Nanobody substitutions against an Erysipelotrichaceae helix-turn-helix protein

The target was a DNA-binding helix-turn-helix protein from an unclassified member of the Erysipelotrichaceae, and the sequence used may be just one domain of it. The site was a surface of helices and connecting loops with both polar and hydrophobic side chains. All structures and binding outcomes here were computed, and none came from an assay.

Target sequence: MIGGVCMHIGGKIKDLRKQRGLSQKELASSIGISASFLSDIEKERSNPSFDKLQRLCVVLNVQPGYFLSHENTYSEYNSLYTEIMKLMKCVETWDEADLLELYNYLKVKTITQRNKKL

Starting nanobody (VHH) sequence: QVQLQESGGGLVQAGGSLRLSCAASGITFSLSFLAWYRQTPGKQRERIAIILINGATFYVDSVKGRFTISRDDAKNTMYLQMNSLIPEDTAVYYCNLLELLGYGAKQFWGRGTQVTVSS

A model of the two together, with the target as the first chain:
Amino acid sequence: MIGGVCMHIGGKIKDLRKQRGLSQKELASSIGISASFLSDIEKERSNPSFDKLQRLCVVLNVQPGYFLSHENTYSEYNSLYTEIMKLMKCVETWDEADLLELYNYLKVKTITQRNKKL
Amino acid sequence: QVQLQESGGGLVQAGGSLRLSCAASGITFSLSFLAWYRQTPGKQRERIAIILINGATFYVDSVKGRFTISRDDAKNTMYLQMNSLIPEDTAVYYCNLLELLGYGAKQFWGRGTQVTVSS
Repeated sequence: MIGGVCMHIGGKIKDLRKQRGLSQKELASSIGISASFLSDIEKERSNPSFDKLQRLCVVLNVQPGYFLSHENTYSEYNSLYTEIMKLMKCVETWDEADLLELYNYLKVKTITQRNKKL
Repeated sequence: QVQLQESGGGLVQAGGSLRLSCAASGITFSLSFLAWYRQTPGKQRERIAIILINGATFYVDSVKGRFTISRDDAKNTMYLQMNSLIPEDTAVYYCNLLELLGYGAKQFWGRGTQVTVSS
């Protein structure tokens, strides 16, 4: 994987894990992956599935978008819409299961937004 | 003004049990990692047990199977049940709370409680 946003997730996971004082073994075990797979994720040799990323957010108490946002040099001047559109380019490489999961989430959100009339 | 206070320490015979408590004021435990550390004379403070916000627990090998960390978020209290105590468990035990604040975190320490295990 080459490109902006998707290449930074491993470093952010590592930094947050260290800030929280967890070993790779402890964090990996808490979310149901091997320590070697977490090491590969942190070195950006592998990517976590959407389910594993969600489990990371819960254990580390961060919002889902934390791992995907740029450093302050970009986020201070970009709208949330612009950041979403950048993420959409990463989606082009996702497998069918992950795409379906995203589609279903967006479908539900679209319905709820439409219902906010008046 | 977060304060952590340990209790339940003291003198106990080898093979005995103790239950340490750590009560907090000025904060809730629900979004915090909770840990017990101990420090023996001449050594660095060591994390011996931790419980995460999702309930996952981890122990150092020297206490695994003998010590159990637990939390009661409604009472803002964490516990360390220490069974089958040995003289090597003699130390000052500290409670530690890491409050998770989105991207950041705040760490708080208790004053410590002495545990002495006689042979």

Residues are numbered sequentially along each chain, without an antibody numbering scheme. In the starting model, the binder's CDR1 lay against target Arg20 and Leu22, while CDR2 spanned target Leu22, Glu26, Ser29, Ser30, Val59 and Asn61. CDR3 met target Gln19, Arg20, Asn61 and Tyr66. The binder's framework Arg47 formed a salt bridge with target Glu26 and a hydrogen bond to the backbone of target Gly21. Every substitution was made in the binder, on the running best of the time.

With asparagine in place of Ile53, the first mutant was predicted to outbind the starting design. In CDR2, isoleucine had packed against target Val59 and Asn61. Asparagine kept the Val59 contact and hydrogen-bonded to the backbone of target Val58, and the binder's Phe33 now reached Val59 too. Carbonyls near the end of a helix often lack partners, which may explain why an amide suited this spot. This mutant became the running best.

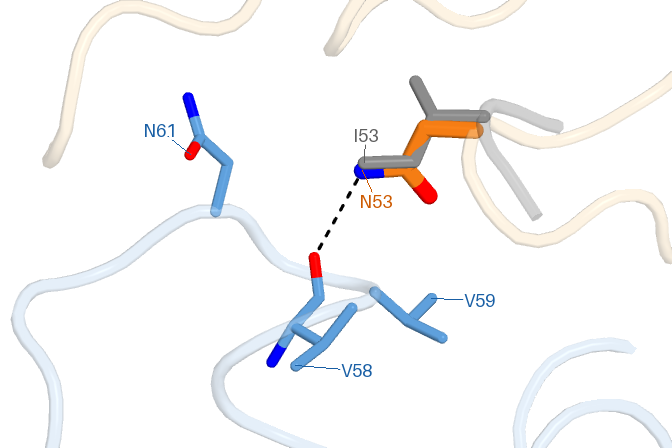
Asparagine in place of Ile53 beside target Val58, Val59 and Asn61, with the old side chain gray, the new one orange and the target's residues blue. Throughout, dashed lines are the polar contacts of just the one model drawn; the text goes by what most predictions agree on, which may be fewer bonds.

Isoleucine in place of Asn53, together with phenylalanine in place of Leu100, reduced predicted binding sharply. The mutant could not be placed reliably on the target. Isoleucine had already done less well than asparagine, and the rigid ring may have fitted poorly where Leu100 had lain against target Arg20 and Asn61, but its share of the loss was unknown.

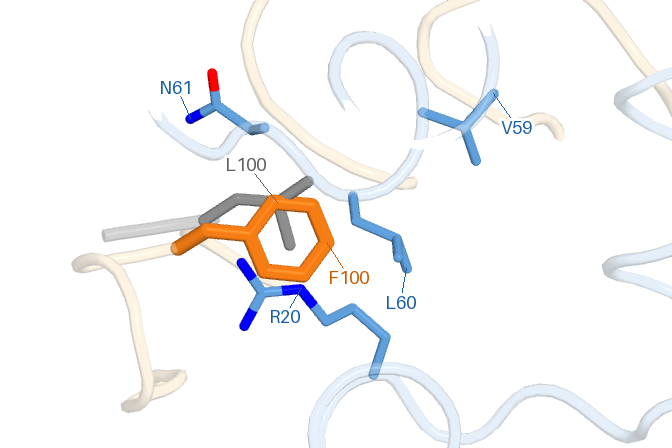
Phenylalanine in place of Leu100, laid onto the earlier pose, with target Arg20, Val59, Leu60 and Asn61.

The next mutant carried methionine in place of Leu52 and leucine in place of Tyr103, and its computed binding worsened. Met52 kept the contact with target Leu22 and extended to Glu26 and Ser30, while neighbouring binder Phe58 traded target Ser29 for Lys25. Leu103 still lay on target Tyr66 and added Thr73, and its backbone hydrogen bond moved from target Gln19 to Arg20. These rearrangements did not clearly explain the loss.

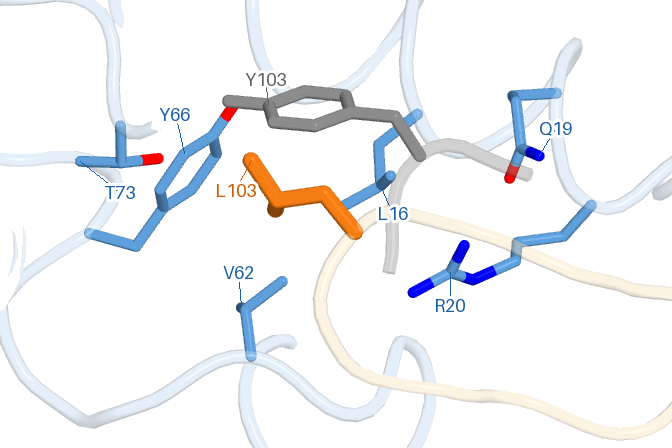
Leucine in place of Tyr103 among target Leu16, Gln19, Arg20, Tyr66 and Thr73.

Given threonine in place of Phe58 and phenylalanine in place of Tyr103, the binder's modelled hold loosened greatly. No dependable pose emerged. Phe58 had covered target Glu26, Ser29 and Ser30, a stretch threonine is probably too short to span. Position 103 lost only a hydroxyl, so the CDR2 substitution was the likelier cause, although the two were not separated.

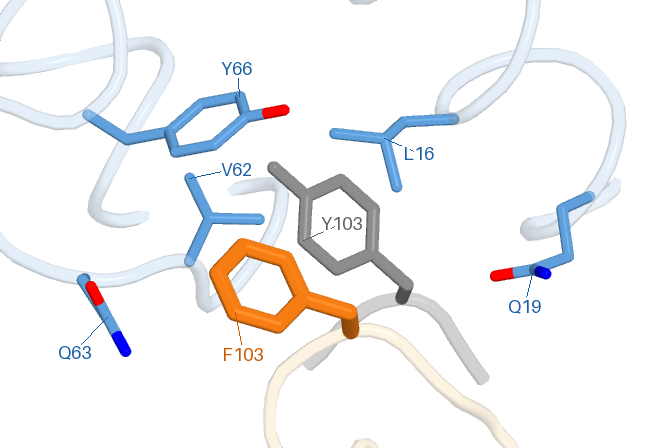
Phenylalanine in place of Tyr103, laid onto the earlier pose, with target Leu16, Gln19, Val62 and Tyr66.

The model suggested that leucine in place of Phe33, with lysine in place of Leu98, left affinity far lower than before. Leu33 still touched target Arg20 and Leu22 but no longer reached Val59. Lys98 packed on target Arg20 as leucine had, bringing like charges close together. Either the thinner packing or repulsion could have been responsible.

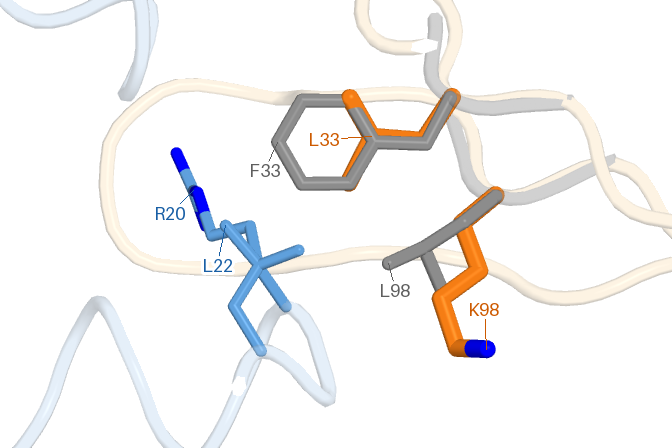
Leucine in place of Phe33 and lysine in place of Leu98 near target Arg20 and Leu22, with the old binder laid onto the new pose.

A mutant with serine in place of Asn53 was expected to bind much less tightly than the running best. Serine only grazed target Val58 and Val59, losing both the hydrogen bond and the packing. Polarity alone was apparently insufficient, since the side chain also needed the length to reach the target.

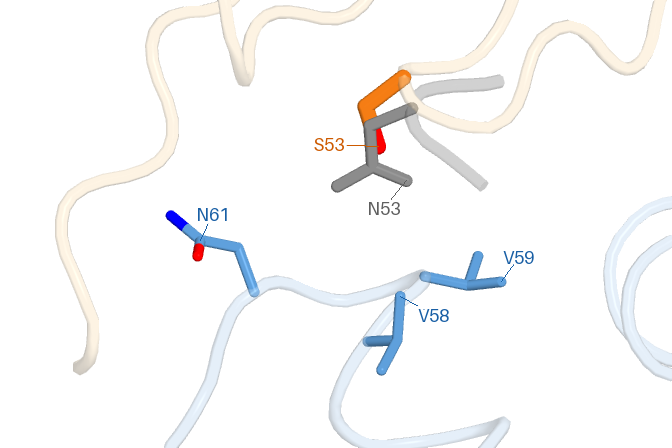
Serine in place of Asn53 beside target Val58, Val59 and Asn61.

With histidine in place of Phe33 and isoleucine in place of Asn53, the modelled binder fell far short of the running best. His33 kept target Arg20 and Val59 and hydrogen-bonded to the Val59 backbone, but lost Leu22. Ile53 returned to packing on target Val59 and Asn61, without the bond to Val58. Undoing the first substitution probably accounted for at least part of the drop.

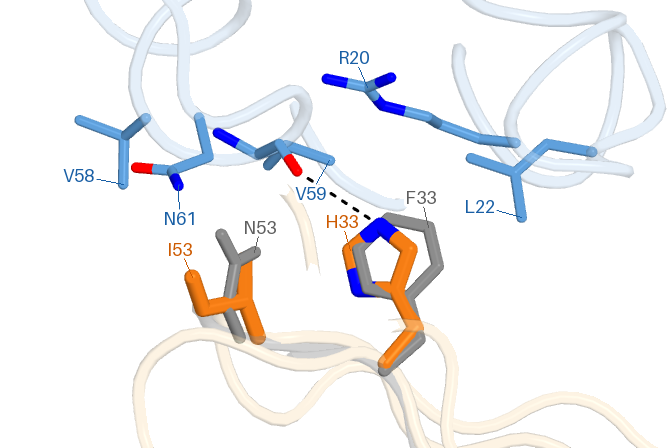
Histidine in place of Phe33 and isoleucine in place of Asn53, with target Arg20, Leu22, Val58, Val59 and Asn61.

Histidine in place of Leu31, combined with leucine in place of Asn53, reduced predicted binding. His31 settled against target Asn61, which Leu31 had only brushed. Leu53 also lay on Asn61, giving up asparagine's contacts with target Val58 and Val59. Leucine is close to asparagine in size but has no side-chain hydrogen-bond donor, which plausibly mattered here.

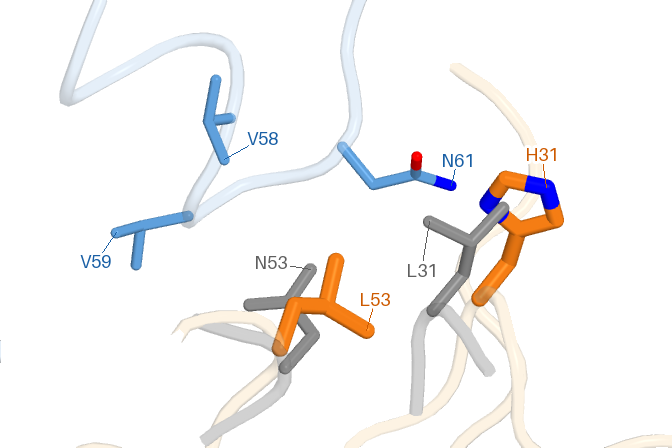
Leucine in place of Asn53 and histidine in place of Leu31, with target Val58, Val59 and Asn61.

For valine in place of Tyr103 together with alanine in place of Gly104, computed binding improved. Val103 kept the packing on target Tyr66 and the backbone hydrogen bond to target Gln19, and its backbone also bonded to Arg20. Ala104 lost glycine's bond to that arginine and made little contact. With a bond merely shifted along CDR3, the contacts offered little explanation, though both new residues restrict the backbone and may have steadied the loop. Both were carried forward in the new running best.

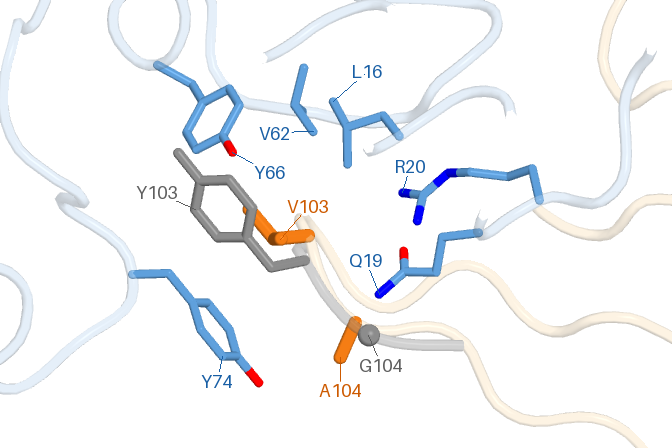
Valine in place of Tyr103 and alanine in place of Gly104, with target Leu16, Gln19, Arg20, Tyr66 and Tyr74.

Once methionine was in place of Phe58, the predicted hold on the target loosened greatly. Methionine touched target Glu26 but left Ser29 and Ser30, and binder Asn53 lost a hydrogen bond it had by then formed to the target's Val59 backbone. This single substitution suggested that the broad, flat ring both covered the helix and helped seat the rest of CDR2.

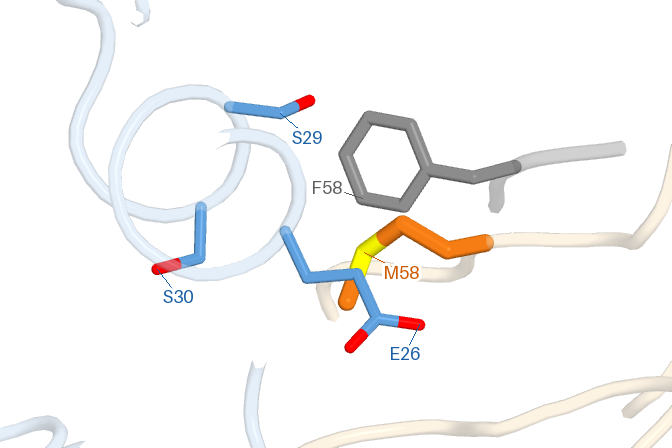
Methionine in place of Phe58 against target Glu26, Ser29 and Ser30.

The model indicated that phenylalanine in place of Leu98 left affinity lower than before. The ring kept leucine's contact with target Arg20 and added Gln19, so no lost contact accounted for the result. It may have been too bulky for the space beside the arginine.

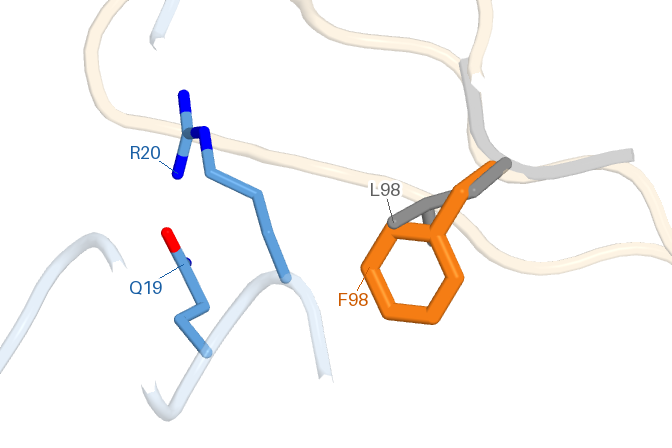
Phenylalanine in place of Leu98 beside target Gln19 and Arg20.

The mutant with threonine in place of Leu31 and valine in place of Ala105 was expected to bind more tightly than the running best. Both positions had been barely in contact. Thr31 now packed on target Asn61, Val105 packed on target Gln19 and Arg20, and binder Leu52 picked up target Val59. Compact, branched side chains seemed to fill gaps at the rim of the interface, though neither could be credited alone. This mutant became the running best.

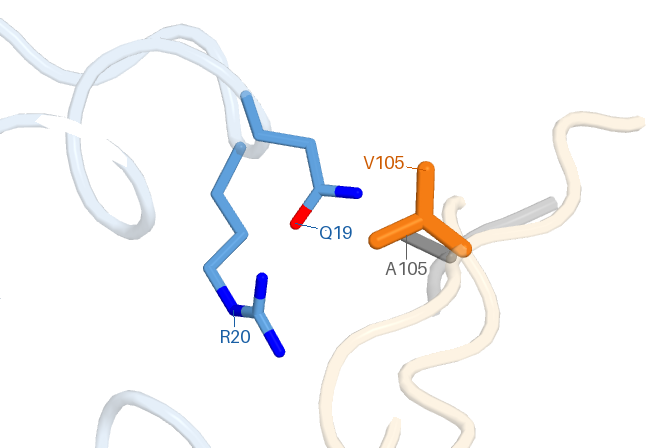
Valine in place of Ala105 beside target Gln19 and Arg20.

With serine in place of Leu98 and glycine in place of Ala104, the binder was predicted to underperform the running best. Ser98 made no lasting contact where leucine had packed on target Arg20, and binder Leu52 came away from target Val59. Gly104, like alanine, hardly met the target. Lost packing was the visible cost, and a floppier loop may have added to it.

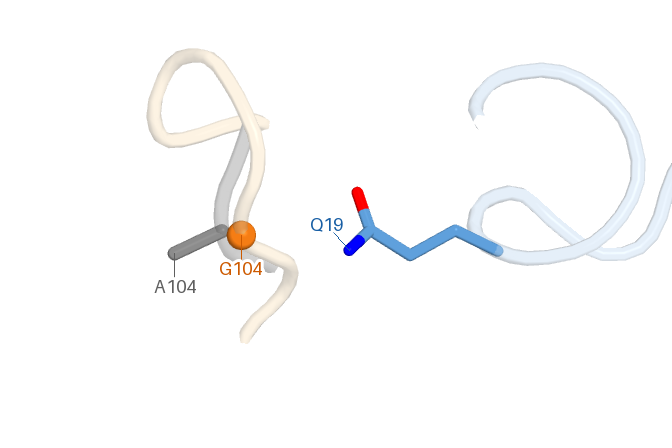
Glycine in place of Ala104 near target Gln19.

Histidine in place of Phe33, paired with glutamine in place of Leu98, did essentially nothing to predicted binding. His33 gave up target Arg20 and Leu22, but kept Val59 and hydrogen-bonded to its backbone. Gln98 packed on target Arg20 and bonded to its backbone as well. Elsewhere, binder Leu52 lost target Val59, and binder Val103 gained target Leu16 while losing its bond to Gln19. Gains and losses seemed to cancel, and the running best was kept.

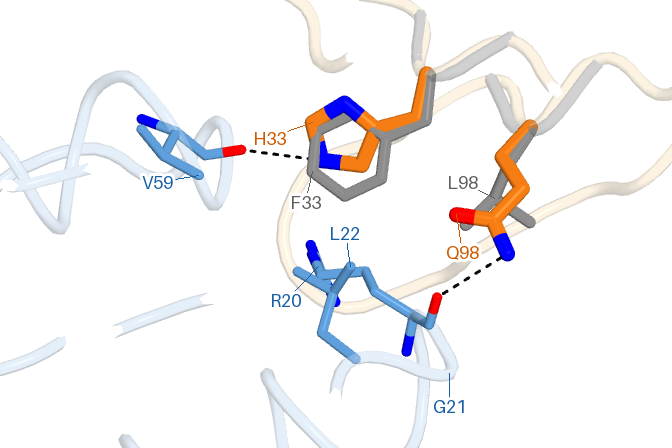
Histidine in place of Phe33 and glutamine in place of Leu98 near target Arg20, Gly21, Leu22 and Val59, with the old binder laid onto the new pose.

Aspartate in place of Leu100 came with phenylalanine in place of Ala104, and computed binding worsened. Asp100 replaced packing on target Arg20 with a salt bridge and kept its contacts with target Asn61. Phe104 reached target Thr82, outside the main site, and binder Leu52 again lost target Val59. The salt bridge may not have repaid the cost of taking a charge out of water, or the ring may have disturbed CDR3.

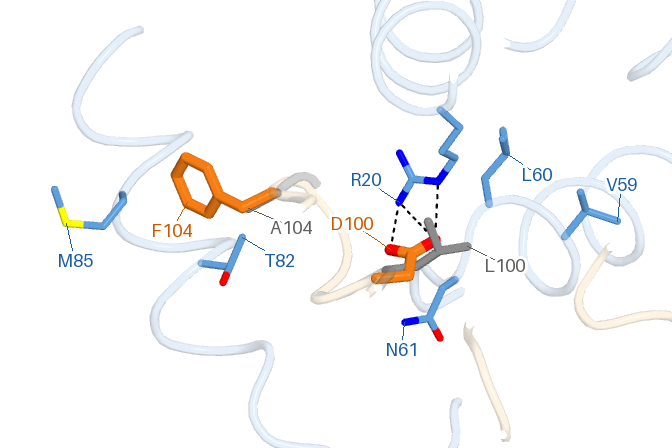
Aspartate in place of Leu100 and phenylalanine in place of Ala104 near target Arg20, Asn61, Thr82 and Met85, with the old binder laid onto the new pose.

With tyrosine back in place of Val103 and alanine in place of Val105, the modelled hold loosened. Tyr103 kept valine's contacts with target Gln19 and Tyr66 and added Tyr74, whereas Ala105 lost the packing on target Gln19 and Arg20. At least one of the valines therefore seemed to matter, and the visible loss was at position 105.

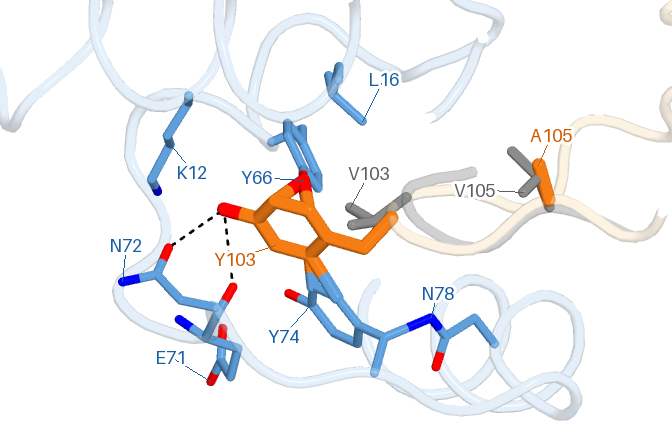
Tyrosine in place of Val103 and alanine in place of Val105, with target Leu16, Tyr66 and Tyr74 and the old binder laid onto the new pose.

The model suggested that threonine in place of Asn53, with glutamate in place of Phe58, left affinity far lower than before. It found no convincing arrangement of the complex. Threonine was probably too short to make asparagine's bonds to target Val58 and Val59, while glutamate removed the ring and would have set a negative charge beside target Glu26.

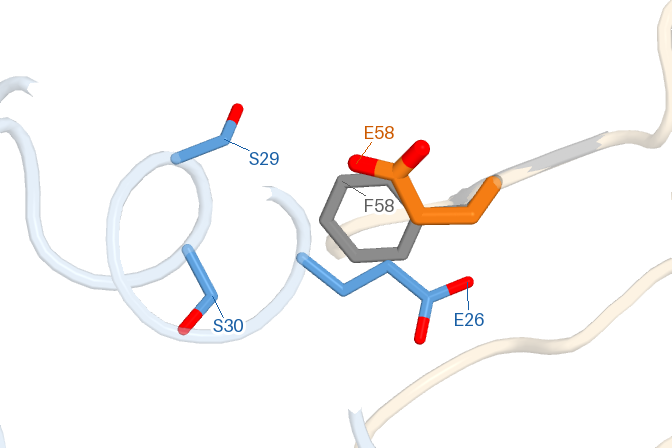
Glutamate in place of Phe58, laid onto the earlier pose, with target Glu26, Ser29 and Ser30.

The best design overall carried Thr31, Asn53, Val103, Ala104 and Val105. It was predicted to bind far better than the starting nanobody, and its interface was modelled with confidence.

Final sequence: QVQLQESGGGLVQAGGSLRLSCAASGITFSTSFLAWYRQTPGKQRERIAIILNNGATFYVDSVKGRFTISRDDAKNTMYLQMNSLIPEDTAVYYCNLLELLGVAVKQFWGRGTQVTVSS

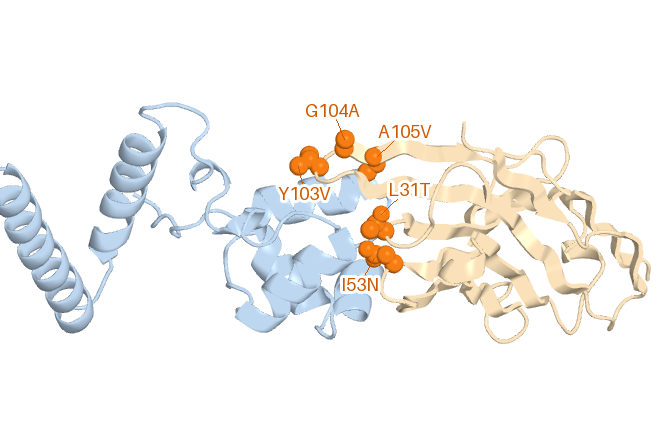
The final complex, with the target pale blue, the binder pale orange and side chains that differ from the start shown as orange spheres.

The predictions favored two CDR2 residues most clearly: asparagine at 53, reaching the backbone of target Val58 and Val59, and phenylalanine at 58, covering target Glu26, Ser29 and Ser30. Every mutant that replaced either one fared worse. Binder Arg47, Asn54, Ala56 and Gly102 also contacted the target but were never varied.

Around target Arg20, the predictions favored uncharged packing from binder Phe33, Leu98 and Leu100, with histidine at 33 and glutamine at 98 tolerated as a pair. They also favored the compact set of Val103, Ala104 and Val105 along target Gln19, Arg20 and Tyr66, and Thr31 against target Asn61, although these were tested only in combinations. They argued against short or purely hydrophobic side chains at 53, losing the ring at 58 and adding a ring at 98. On the weaker evidence of paired substitutions, they also argued against serine at 98 and new charges at 58, 98 or 100.